Researcher: The target is GALT-1, a beta-1,4-galactosyltransferase from Caenorhabditis elegans.

Its sequence is: KMSICVPALFGNGYDAKRIVEFIELNTLQGIEKIYIYTNQKELDGSMKKTLKYYSDNHKITLIDYTLPFREDGVWYHGQLATVTDCLLRNTGITKYTFFNDFDEFFVPVIKSRTLFETISGLFEDPTIGSQRTALKYINAKIKSAPYSLKNIVSEKRIETRFTKCVVRPEMVFEQGIHHTSRVIQDNYKTVSHGGSLLRVYHYKDK

The starting antibody Fv is: VH: QVQLVESGGGVVQPGRSLRLSCAASGFTFSSYFMNWVRQAPGKGLEWVAVIWTKEDQEYYADSVEGRFTISRDNSKNTLYLQMNGLRAEDTAVYYCARELYETDLEFDYWGQGTLVTVSS VL: EIVLTQSPDFQSVTPKEKVTITCRASQQITSFLHWYQQKPDQSPKLLIKRASESFSGVPSRFSGSGSGTDFTLTINSLEAEDAAAYYCHQFYNWPYTFGPGTKVDIK

Where does it sit?

Modeller: Its heavy chain (HC) meets target Val109 to Arg113 and a patch around Lys136, Ser154 and Arg199. Its light chain (LC) lies near target Gly121 to Asp125 and Gly194 to Leu197. Numbering is sequential along each chain. All structures and outcomes here are computed, not measured.

Researcher: HC Tyr59 touches target Ile158 and hydrogen-bonds to Arg199, while LC Trp94 covers target Gly194 to Ser196. Would HC p.Tyr59Gln + LC p.Trp94Ser be a step backward?

Modeller: Yes, predicted binding worsens, so the start remains the current lead. No reliable pose emerges. Losing aromatic surface may hurt, but neither replacement can be blamed alone.

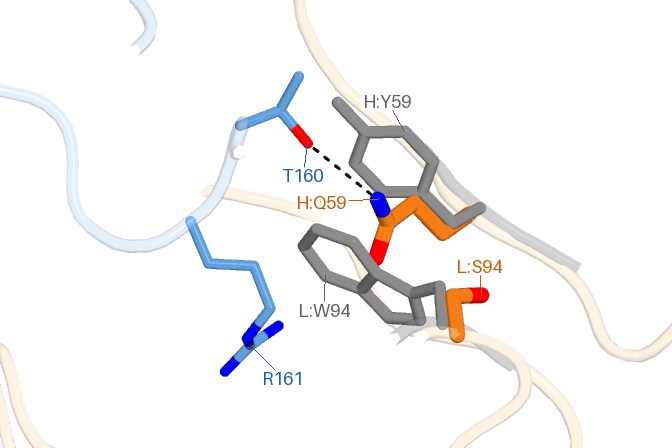
HC p.Tyr59Gln + LC p.Trp94Ser, with the old binder overlaid on the new pose, old side chains gray, new ones orange, and target Thr160 and Arg161 blue. Only one of the repeated predictions is pictured each time, with dashes for its possible hydrogen bonds; the text counts only contacts that most of the models share.

Researcher: HC Gln57 touches target Lys136 and hydrogen-bonds to Ser154, and LC Phe32 rests against target Leu197. Does HC p.Gln57Glu + LC p.Phe32Tyr make a weaker binder?

Modeller: Not weaker; predicted to be far stronger, and it becomes the current lead. HC Glu57 stays against target Lys136, and LC Tyr32 against target Leu197. LC Asn93 gains a hydrogen bond to target Ser192's backbone, while HC Glu58 loses its salt bridge to target Lys156. Glutamate plausibly suits this basic patch, though the credit belongs to the pair.

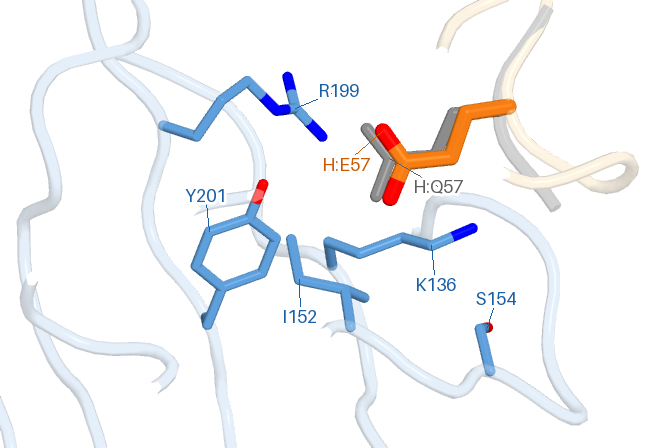
HC p.Gln57Glu with target Lys136, Ser154 and Arg199.

Researcher: HC Lys54 only grazes target Lys150 to Ile152. Does HC p.Lys54Trp lose or gain affinity?

Modeller: Neither, as modelled, so lysine stays. Tryptophan reaches target Leu149, but with polar contacts both gained and lost elsewhere, the extra packing apparently adds little.

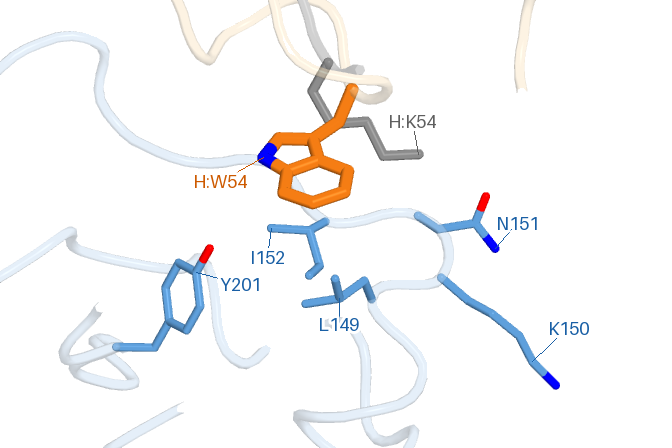
HC p.Lys54Trp with target Leu149 to Ile152.

Researcher: LC Thr30 leans on target Glu124. Would LC p.Thr30Asn be a setback?

Modeller: More like standing still, by prediction, and it is not kept. Asparagine retains that contact and hydrogen-bonds to target Gly121's backbone. Other bonds form and break, perhaps cancelling out.

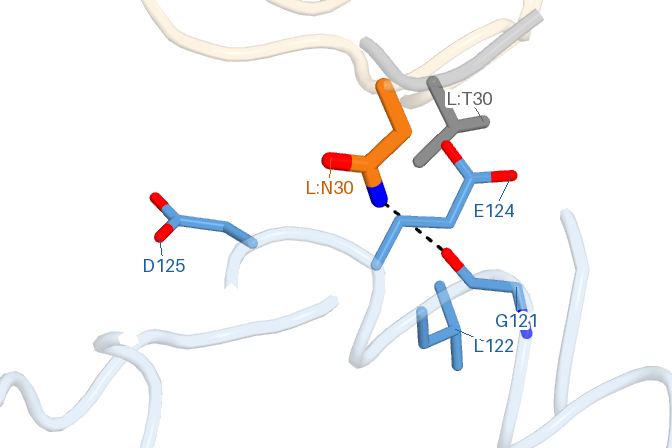
LC p.Thr30Asn with target Gly121 and Glu124.

Researcher: HC Glu57 contacts target Lys136. HC Tyr101 lies against target Lys111, their backbones hydrogen-bonded. Does HC p.Glu57Gln + HC p.Tyr101His weaken the binder?

Modeller: Yes, it is predicted to be far weaker and is dropped. There is no trustworthy pose to explain why. Losing the charge, shrinking the ring, or both could matter.

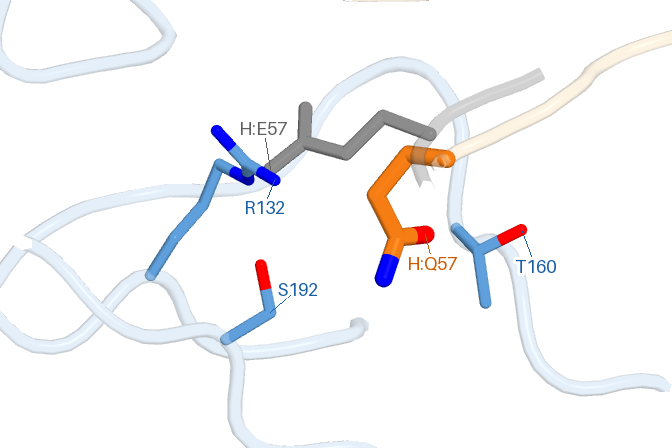
HC p.Glu57Gln with target Arg132, Thr160 and Ser192, the old binder overlaid on the new pose.

Researcher: With HC Glu57 still against target Lys136, and LC Trp94 over target Gly195 and Ser196, does HC p.Glu57Gln + LC p.Trp94Phe lose or gain affinity?

Modeller: It loses a great deal of predicted affinity, so the current lead stands. Its placement is uncertain. Phenylalanine may cover this glycine-rich loop less well than tryptophan, but this variant and the previous one both remove the glutamate, so the ring's role is unresolved.

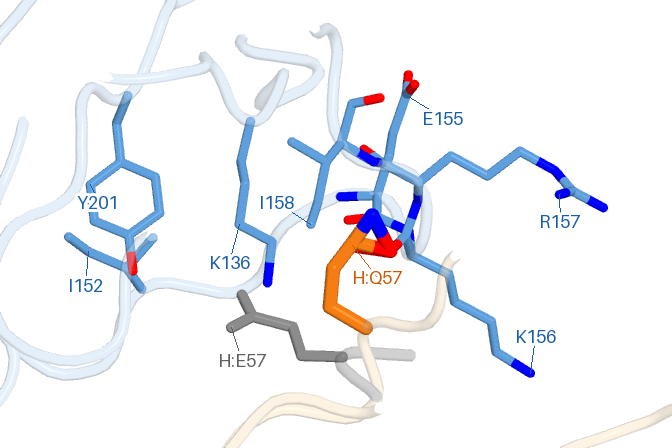
HC p.Glu57Gln with target Lys136, Lys156 and Ile158.

Researcher: Back to LC Thr30, beside target Glu124. Would LC p.Thr30His be a step backward?

Modeller: No, computed binding holds level, and threonine stays. Histidine touches target Leu122 and Glu124 and hydrogen-bonds to Leu122's backbone. LC Tyr92 loses its own bond to that backbone, so this may be merely an exchange.

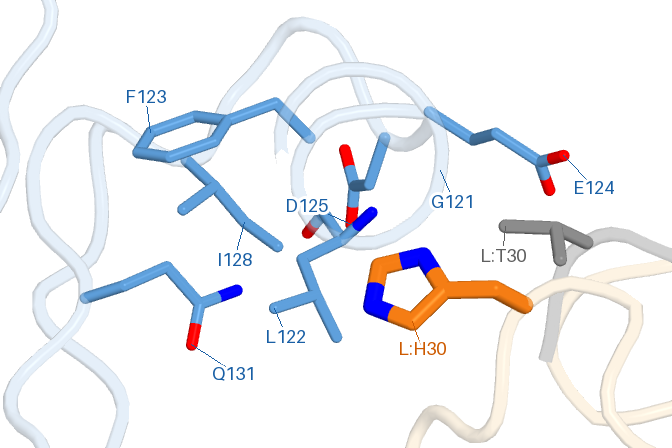
LC p.Thr30His with target Leu122 and Glu124.

Researcher: At that same contact with target Glu124, does LC p.Thr30Ser make a weaker binder?

Modeller: Stronger, in fact, by prediction, and it becomes the current lead. Serine keeps the contact and hydrogen-bonds to target Glu124, as does LC Ser67. Threonine also has a hydroxyl, so shedding its methyl may let the loop approach the carboxylate more comfortably.

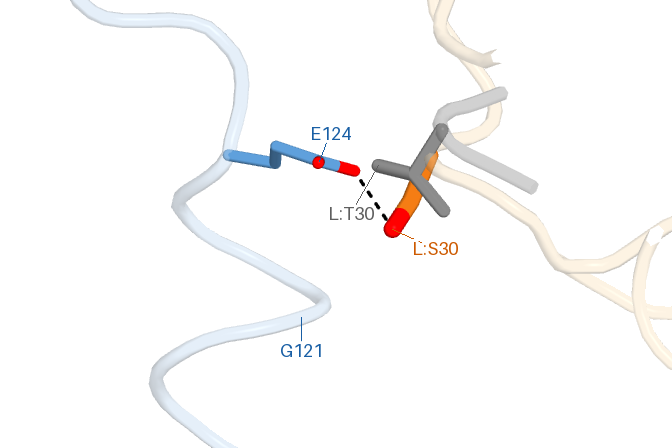
LC p.Thr30Ser with target Gly121 and Glu124.

Researcher: HC Thr103 skims target Ile110, Ser112 and Arg113. Does affinity fall or rise with HC p.Thr103Glu?

Modeller: Neither is expected, so it is set aside. Glutamate hydrogen-bonds to target Ser112 through its own backbone and forms no salt bridge, suggesting that its charge goes unused.

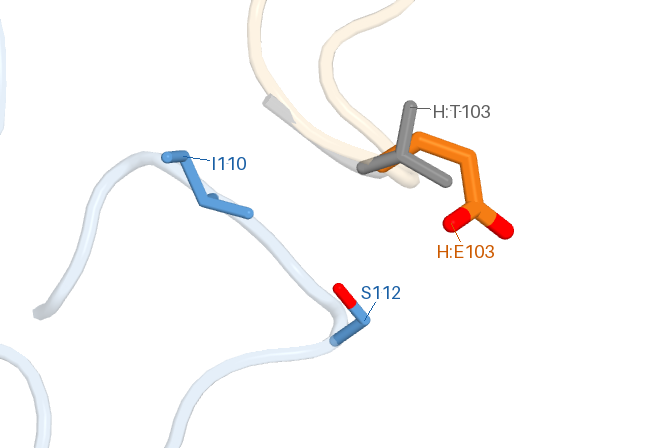
HC p.Thr103Glu with target Ile110 and Ser112.

Researcher: LC Gln28 rests on target Asp125. Would LC p.Gln28Pro set the binder back?

Modeller: No, predicted binding is about the same, and glutamine stays. Proline hardly reaches target Glu124 or Asp125, and LC Ser30 now bonds to target Glu124 through its backbone instead of its hydroxyl. The glutamine contact seems to contribute little.

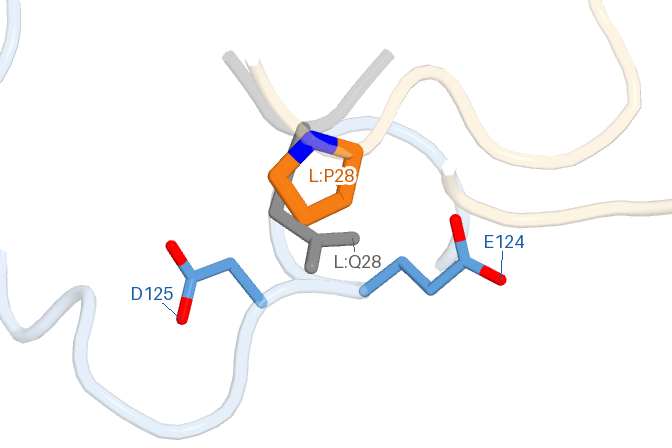
LC p.Gln28Pro with target Glu124 and Asp125.

Researcher: Does LC p.Gln28Arg, replacing that same neighbour of target Asp125, weaken binding?

Modeller: No, modelled binding strengthens, making this the current lead. Arginine lies along target Glu124 and Asp125 and forms a salt bridge with Glu124. LC Ser30 and LC Ser67 lose their hydrogen bonds to that glutamate, but charge pairing, which neither glutamine nor proline offers, probably outweighs them.

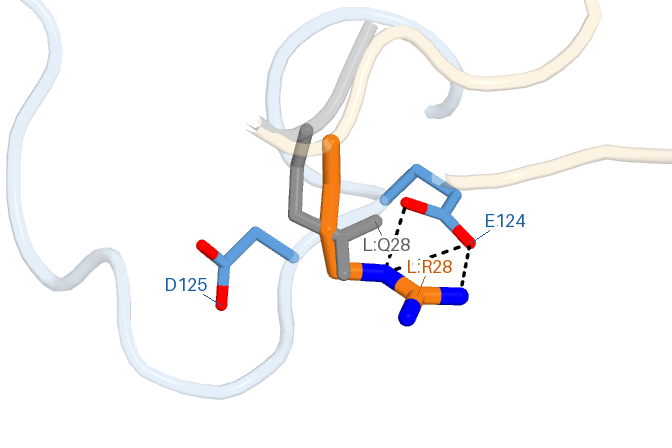
LC p.Gln28Arg with target Glu124 and Asp125.

Researcher: HC Leu105 nestles against target Ile110. Does HC p.Leu105Tyr lose or gain affinity?

Modeller: Predicted affinity falls sharply, so leucine stays. Without a dependable pose the cause is unclear, though a larger, polar-tipped ring may not fit this hydrophobic contact.

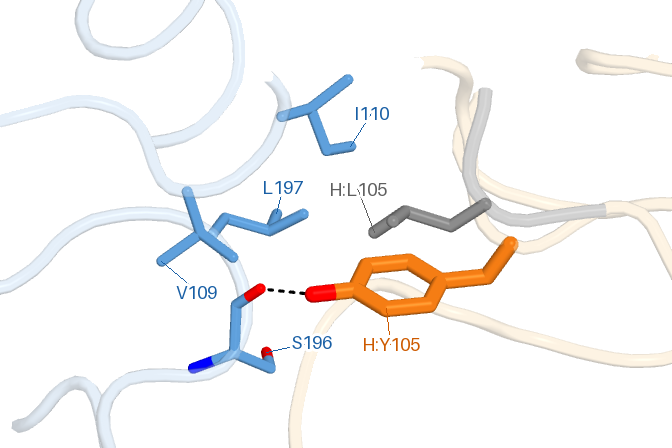
HC p.Leu105Tyr with target Val109, Ile110 and Leu197.

Researcher: HC Asp56 hydrogen-bonds to target Ser154's side chain and backbone, and through its own backbone to target Lys136. Would HC p.Asp56Gln be a step backward?

Modeller: More a step sideways in the predictions, and it is not adopted. Glutamine meets target Lys156, while HC Trp52 and HC Thr53 gain contacts around target Leu149 and Lys150. The loop seems to find a comparable arrangement.

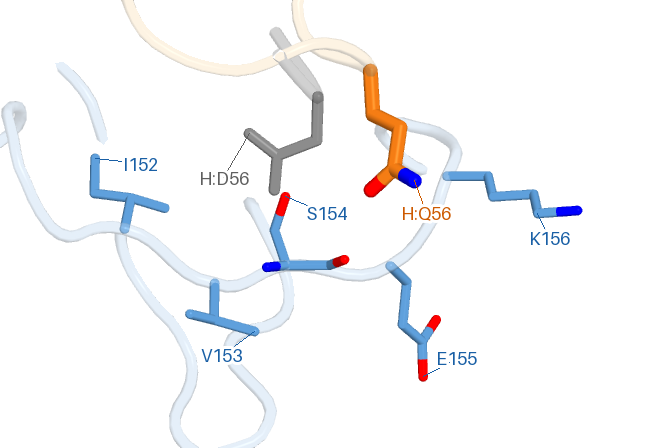
HC p.Asp56Gln with target Ser154 and Lys156.

Researcher: LC Phe91 sits against target Leu197. Does LC p.Phe91Tyr make a weaker binder?

Modeller: Not weaker, just about equivalent as computed, so phenylalanine stays. Tyrosine only brushes target Ile110, Arg113, Ser196 and Leu197. Elsewhere HC Glu55 gains hydrogen bonds as HC Asp56 loses some, possibly balancing out.

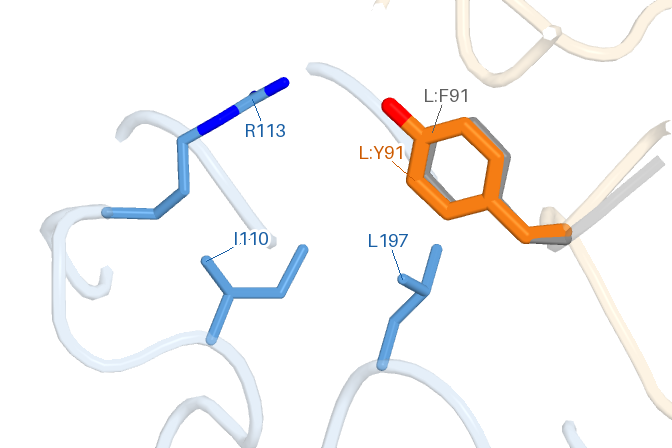
LC p.Phe91Tyr with target Ile110, Arg113 and Leu197.

Researcher: Which variant ranks best overall?

Modeller: The one carrying HC p.Gln57Glu + LC p.Gln28Arg + LC p.Thr30Ser + LC p.Phe32Tyr. It is predicted to bind far better than the start, with a confidently modelled interface.

Its sequence is: VH: QVQLVESGGGVVQPGRSLRLSCAASGFTFSSYFMNWVRQAPGKGLEWVAVIWTKEDEEYYADSVEGRFTISRDNSKNTLYLQMNGLRAEDTAVYYCARELYETDLEFDYWGQGTLVTVSS VL: EIVLTQSPDFQSVTPKEKVTITCRASQRISSYLHWYQQKPDQSPKLLIKRASESFSGVPSRFSGSGSGTDFTLTINSLEAEDAAAYYCHQFYNWPYTFGPGTKVDIK

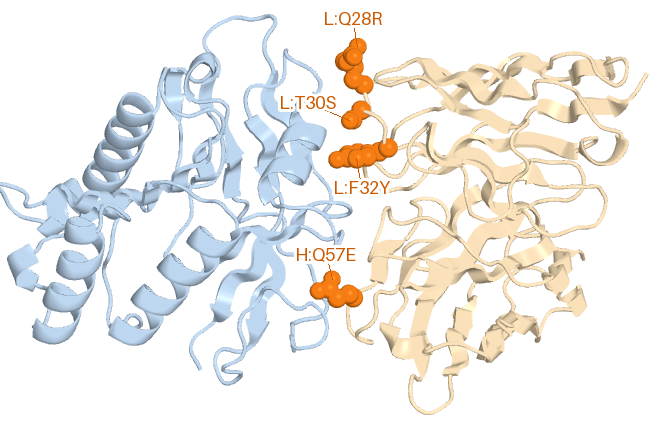
The whole final complex, target pale blue and binder pale orange, with side chains that differ from the start as orange spheres.

Researcher: What does this target want from a binder?

Modeller: The predictions favor matched charges around hydrophobic contacts. Acidic HC Glu57 pairs with target Lys136 and Arg199, and HC Glu102 and HC Asp104 with target Lys111 and Arg113. Target Glu124 suits a basic residue at LC 28, with a small serine at LC 30.

For packing, the favored design keeps HC Phe33 and HC Trp52 on target Val109, HC Leu105 on target Ile110, and LC Tyr32 and LC Phe91 on target Leu197. It also keeps large aromatics at HC 59, HC 101 and LC 94, though the evidence for these, as for HC Glu57 and LC Tyr32, comes only from paired replacements.

The predictions argue against tyrosine at HC 105 and against combinations that shrink those aromatics, especially with HC 57 neutralized. Extra bulk at HC 54 or an acid at HC 103 brings no expected benefit, and a new hydrogen bond alone does not assure one.